User: The target is ribosomal protein S18-alanine N-acetyltransferase from the Nitrospinae/Tectomicrobia group.

Target sequence: MTGAAGTEGSGGPEGSPAKEAPPGLRLRPMRREDIPAVAAIERLSFSLPWSEAAFRRELEEVSHSHLLIVEGPPLQEGGGGAVLGYACWWEVTEECHITDFAVAPAARRRGIGEFLLQGLLEEARKRGMVRATLEVRIGNEAAIGLYEKWGFKSIAMRRRYYPDNDEDALVMWKESL

Starting binder: MIFRRLGFRDVFPPELYERARQVLREAEKLPSPEERLRYIAQHMSETRDISIEAYLFYKDVYFYLRAKYYEERE

Here is the predicted structure of the unmutated complex.
């Protein structure tokens, strides 16, 4: 499982105040019609991508699974905006398990990952989650940096976790939402 | 049965495998995938502050069962 490796942008190099997300962004539940765009980003972002069928099953058949979209400003009046990022998280007792997290390549380094993560954690809290966890490739410094900024800490390492290149994963916990 | 087919990269103590077999047999008595997964998740949560190793083990069991129930189908 590739997790959120290599899919996330972060703030500027100085650790300066996070750049504000572009105006007009909206965080919302994923819908069936988003799946082709989500799957396209997934194929560009992960070595073992979920299929469109897998996204559809997750969306429609798994009640403890929550899928979110970051949508940009409408491209046409009355229409929807582009899918700029998405995430999947699972309710596992009182824990939010982030299982997929991606920002479209063209939208990276614009604060969209931070917007998505902040909104995901707020929704998880509203649904009664009290902690969050994820796995991330040890070499994904940008994602690790973002997660650390939002209170995740590494608590364990899983050796040879990712089957494509035997990369280790960090297991990260956020103890309070 | 299920543990030698899980594709685990970590090796866990034998006593965890024995306890997991019992837990899985109890879960099989429940009527739905959701109830079975919640039962496993309870064991995972209960070990969190006792043994990170056991927590991660039950998380792998949870992921395996979830893939079996929801993610293996085209």
């Amino acid at each position: 499982m590739t997790g959120a490796a290599g899919t996330e942008g972060s703030g500027g190099p100085e650790g300066s105040p996070a750049k504000e997300a572009p105006p007009g962004l909206r965080l919302r539940p994923m819908r069936r019609e988003d799946i082709p765009a989500v799957a396209a980003i997934e194929r560009l972002s992960f070595s073992l991508p979920w299929s469109e069928a897998a996204f559809r099953r997750e969306l429609e058949e798994v009640s403890h699974s929550h899928l979110l979209i970051v949508e940009g400003p409408p491209l046409q009046e009355g229409g929807g905006g582009a899918v700029l990022g998405y995430a999947c998280w699972w309710e596992v007792t009182e824990e939010c398990h982030i299982t997929d997290f991606a920002v479209a390549p063209a939208a990276r380094r614009r604060g969209i990952g931070e917007f998505l993560l902040q909104g995901l954690l707020e929704e998880a809290r509203k649904r009664g989650m009290v902690r969050a966890t994820l796995e991330v490739r040890i070499g994904n410094e940008a994602a690790i940096g973002l997660y650390e900024k939002w209170g995740f800490k590494s608590i364990a390492m899983r050796r040879r976790y990712y089957p494509d290149n035997d990369e280790d994963a960090l297991v990260m916990w956020k103890e309070s939402l | 049965m299920i543990f030698r087919r899980l594709g685990f990269r970590d090796v866990f103590p034998p006593e965890l495998y024995e306890r997991a077999r019992q837990v899985l047999r109890e879960a099989e008595k429940l009527p739905s995938p959701e109830e079975r997964l919640r039962y496993i998740a309870q064991h995972m949560s209960e070990t969190r502050d006792i043994s990170i190793e056991a927590y991660l083990f039950y998380k792998d069991v949870y992921f395996y069962l979830r893939a079996k129930y929801y993610e293996e189908r085209e």

Advisor: All structures and binding effects here are computed predictions, not experimental measurements.

User: Is binding lower or higher after L56V+R66E in the binder?

Advisor: Much lower, as predicted, so the starting design stays. Binder L56 originally rests against target R158 and V171, while R66 forms a salt bridge with target E58 and contacts H64 and W90. The mutant has no reliable pose. Glutamate could repel E58, and valine shortens a hydrophobic contact, but their effects cannot be separated.

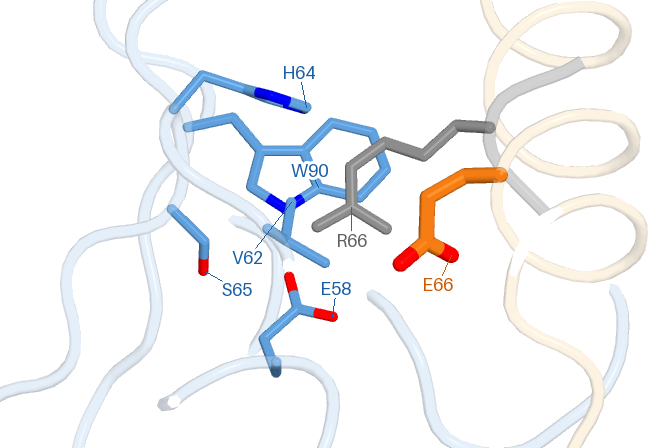
R66E near target E58, H64 and W90, with the old side chain gray, the new one orange and target residues blue. These views use one predicted model apiece and draw its polar contacts as dashes; a bond that most other predictions lack is treated as absent in the text.

User: What is the net effect of R9W+Y70D?

Advisor: A predicted loss, so neither is kept. Binder position 9 gives up its salt bridge with target D166. D70 loses the tyrosine's backbone hydrogen bond to target R57 and only grazes V62. The binder shifts, breaking its salt bridges from D10 and R66.

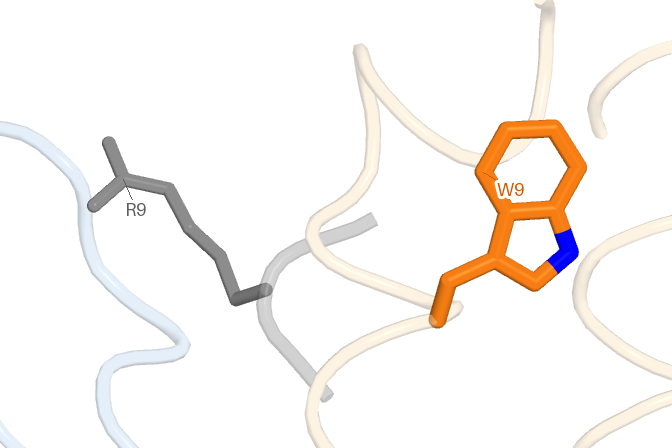
R9W, with the old binder overlaid on the new pose and no target residue near enough to draw.

User: After E71V+E74D, does the binder bind more or less avidly?

Advisor: Apparently neither; predicted binding is about the same, and the starting design stays. V71 removes a negative charge near target E58 but makes little contact, and D74 makes no lasting contact. Binder R9 loses its bridge to target D166 here too, suggesting that it is dispensable.

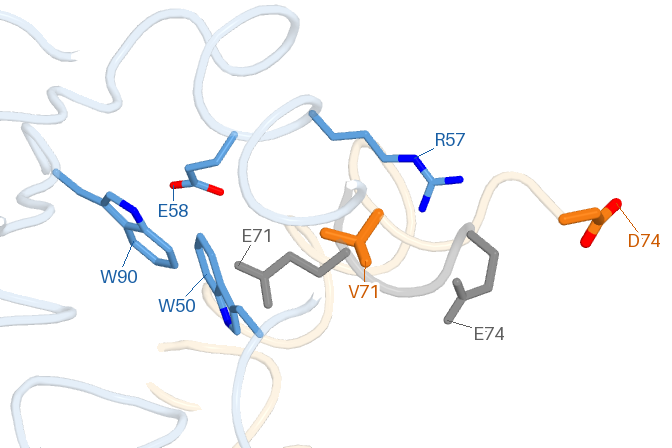
E71V+E74D with target W50, R57, E58 and W90.

User: Does K59R+Y70N lower or raise binding?

Advisor: It lowers predicted binding and is dropped. Binder R59 keeps the salt bridge with target E135 and adds a hydrogen bond to H97. N70, however, only brushes target V62 and loses the bond to R57. Both smaller replacements for Y70 accompany losses, so its ring may matter.

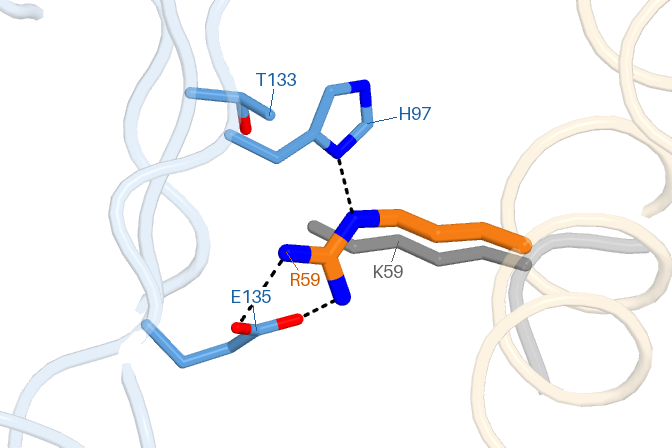
K59R with target H97, T133 and E135.

User: What is the net effect of S45T+L56I?

Advisor: A computed loss, leaving the starting design in place. Binder position 45 scarcely meets the target either way. I56 still lies against target R158 but loses V171, perhaps because isoleucine branches nearer the backbone and fits less well than leucine.

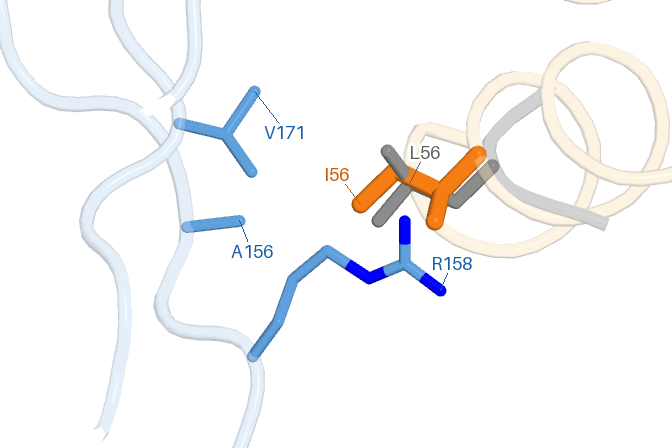
L56I with target A156, R158 and V171.

User: Is binding more or less avid with R9Q+A41I?

Advisor: Far less avid in the prediction, so both are discarded. Binder Q9 has no stable contact, while I41 presses on target V92, which alanine hardly reached. The binder moves, and its Y62 loses V92. The added bulk may displace it.

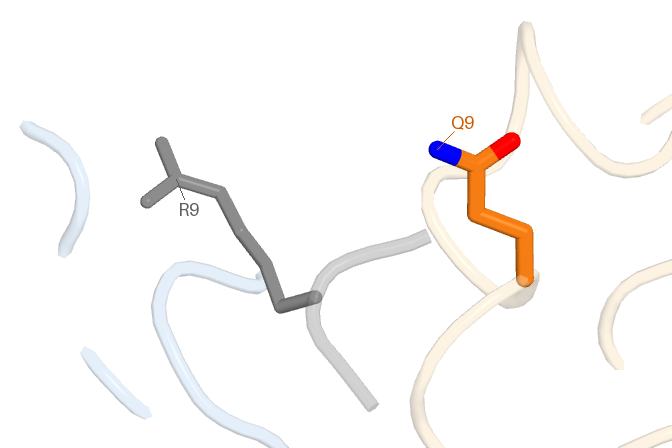
R9Q, with the old binder overlaid on the new pose and no target residue within drawing range.

User: Is binding lower or higher after I2P+R66H+E71H?

Advisor: Predicted binding is much higher, making this the best design so far. Binder H66 trades arginine's salt bridge for a hydrogen bond to target E58, keeps W90 and adds V62. H71 replaces a negative charge near E58 with another hydrogen bond and settles against target W50 and A54. P2 makes no persistent contact in this model. The histidines plausibly suit this mixed acidic and hydrophobic patch, though no mutation is isolated.

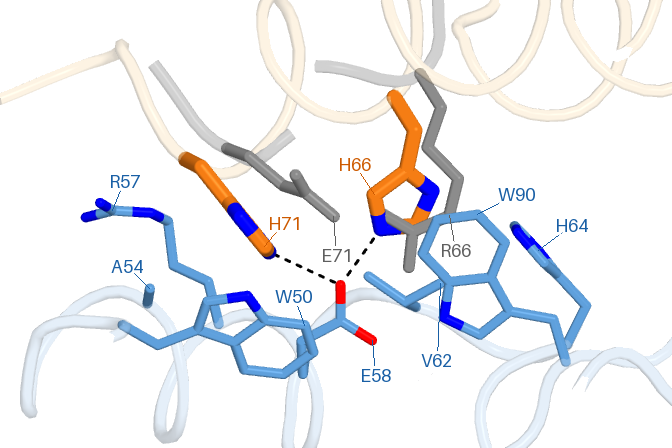
R66H+E71H with target W50, A54, E58, V62 and W90.

User: What is the net effect of adding R9K+F63M?

Advisor: A predicted gain, and this becomes the best design so far. Binder M63 lies against target W90 as phenylalanine did, and position 9 goes from marginal contact to none that lasts. Binder S45 now meets target T93. These small changes do not clearly explain the gain.

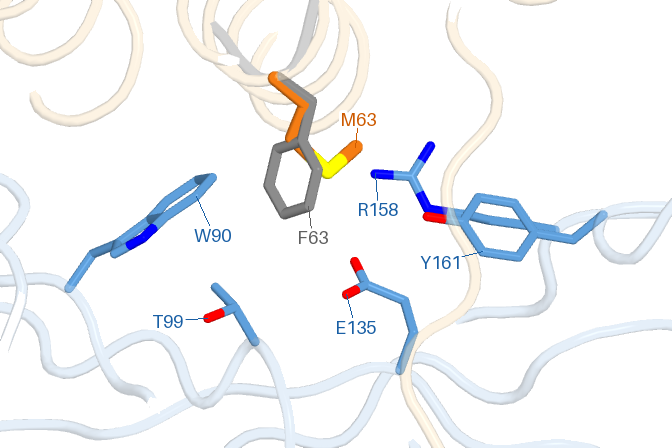
F63M with target W90, T99, E135, R158 and Y161.

User: After D60S+H66R, is binding more or less avid?

Advisor: Much less avid, the model suggests, so neither is kept. Binder S60 reduces a salt bridge with target R158 to a hydrogen bond. R66 regains its bridge to target E58 but loses V62, and the pose shifts. Either the lost charge pairing or the lost histidine packing could be responsible.

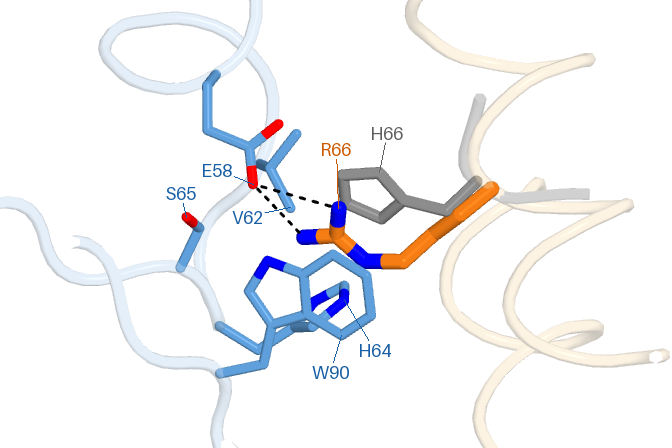
H66R with target E58, V62, H64 and W90.

User: Does R5K+E34D lower or raise binding?

Advisor: Neither; predicted binding is essentially unchanged, and the pair is not adopted. Binder K5 stays against target Y161 and adds a hydrogen bond to its backbone, while the shorter D34 loses one to target S63. These changes may be minor or may cancel.

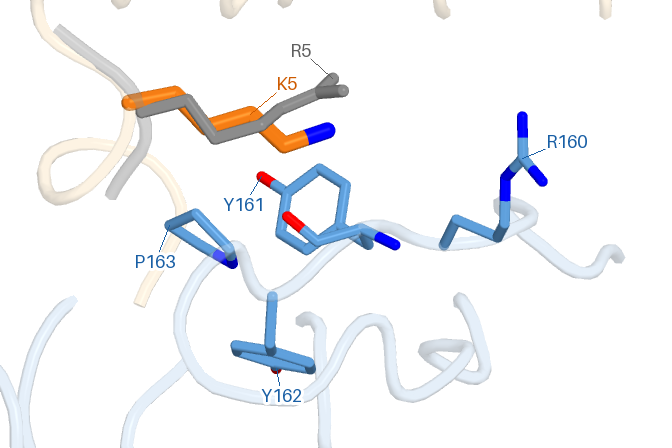
R5K with target R160, Y161, Y162 and P163.

User: What is the net effect of A41V+R48Q+Y62H?

Advisor: A large predicted loss, so all are dropped. Binder R48 bridges target E95 and E175 and lies against R131 and W173, whereas neutral Q48 merely grazes E95. Binder H62 keeps target W90 but loses H64 and V92. V41 now presses on V92, and the binder shifts. Any of the three could contribute.

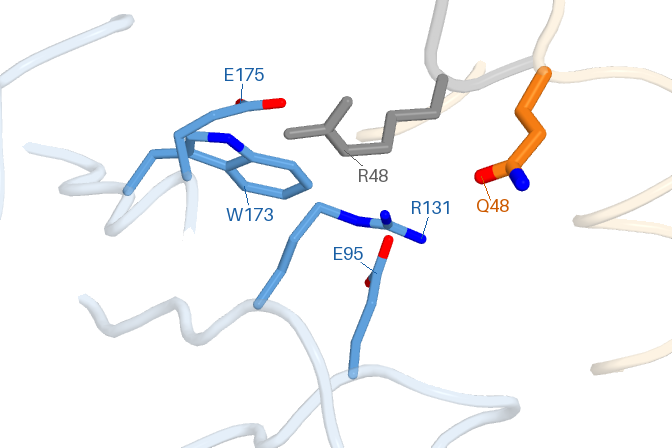
R48Q with target E95, R131, W173 and E175.

User: Is binding more or less avid with E34K+R48M+L56E?

Advisor: Far less avid by prediction, and none carries forward. Binder K34 retains the hydrogen bond to target S63. M48 preserves arginine's packing but neither salt bridge, hinting that the charge matters. E56 keeps leucine's contacts and pairs with target R158, but brings a negative charge close to E135.

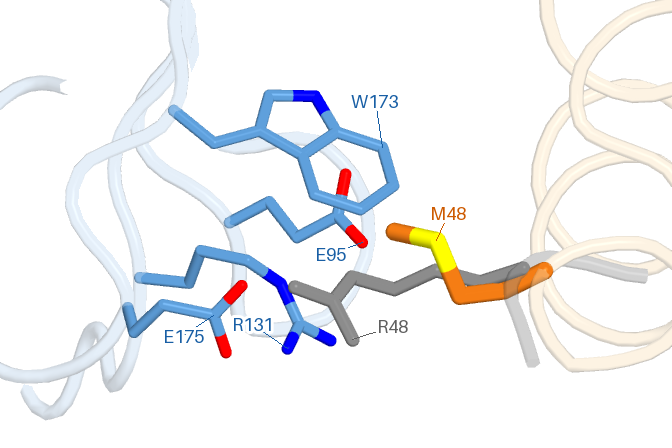
R48M with target E95, R131, W173 and E175.

User: Is binding lower or higher after Y55A+R73S?

Advisor: Lower in the model, so the pair is set aside. Binder Y55 hydrogen-bonds to target E95 and rests on W173, and alanine does neither. Position 73 has no consistent contact before or after, making the missing tyrosine the likelier cause.

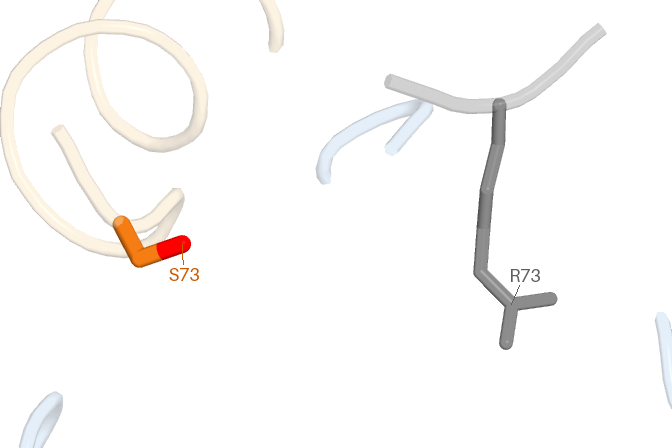
R73S, with the old binder overlaid on the new pose and no target residue close enough to show.

User: What is the net effect of F3M+A41L+M44H?

Advisor: A large computed loss, and none is kept. Binder position 3 loses only a faint contact with target Y161. L41 meets target V92, while H44 leaves V92 for H97 and binder Y62 also loses V92. Every larger residue tried at 41 accompanies a steep drop, which suggests crowding.

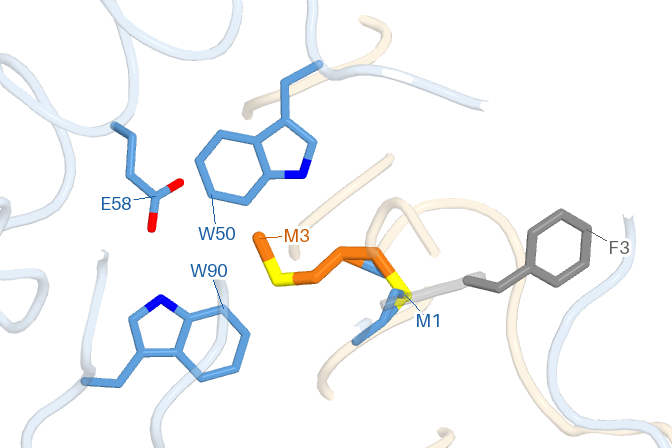
F3M with target M1, W50, E58 and W90, the old binder overlaid on the new pose.

User: After P2F+F3R+Y62F, is binding more or less avid?

Advisor: Apparently neither; predicted binding looks unchanged, so the best design so far stays. Binder position 2 exchanges target F46 and D100 for target M1, and R3 only skims the target's Y161 loop. Binder F62 loses the hydrogen bond to target H64 but packs against H64, W90 and V92, suggesting that the ring matters more than the hydroxyl.

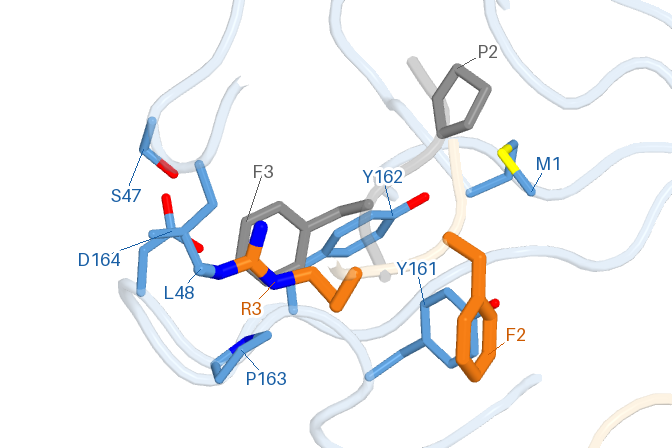
P2F+F3R with target M1, L48, Y161 and Y162, the old binder overlaid on the new pose.

User: Which design is best overall?

Advisor: The one carrying I2P+R9K+F63M+R66H+E71H, with a confidently modelled interface and much better predicted binding than the start.

Final binder: MPFRRLGFKDVFPPELYERARQVLREAEKLPSPEERLRYIAQHMSETRDISIEAYLFYKDVYMYLHAKYYHERE

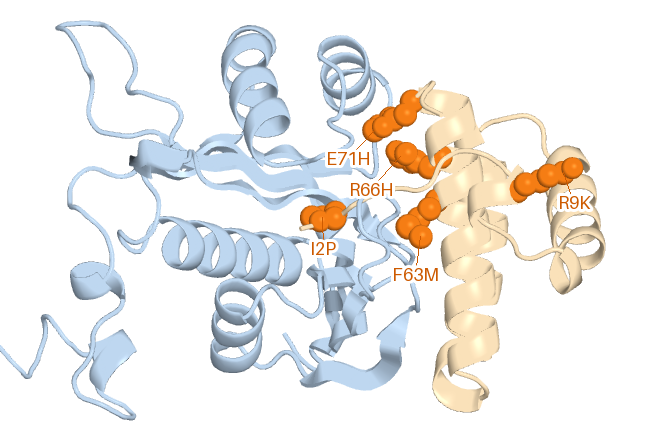
The final complex, with the target pale blue, the binder pale orange and mutated side chains as orange spheres.

User: What does this target want from a binder?

Advisor: The predictions favor an interface carried mainly by the binder's third helix, although mutations were always combined, so individual preferences are inferred. Binder Y55 and L56 cover target W173 and V171, while K59 and D60 pair with target E135 and R158. A six-membered aromatic ring at binder 62 and methionine at 63 meet target W90. Histidines at binder 66 and 71 hydrogen-bond to target E58 while packing nearby, and Y70 covers target V62. From the second helix, binder R48 supplies a positive charge for target E95 and E175.

The predictions argue against enlarging binder A41, neutralizing R48, replacing L56, shrinking Y55 or Y70, or putting an acid at 66.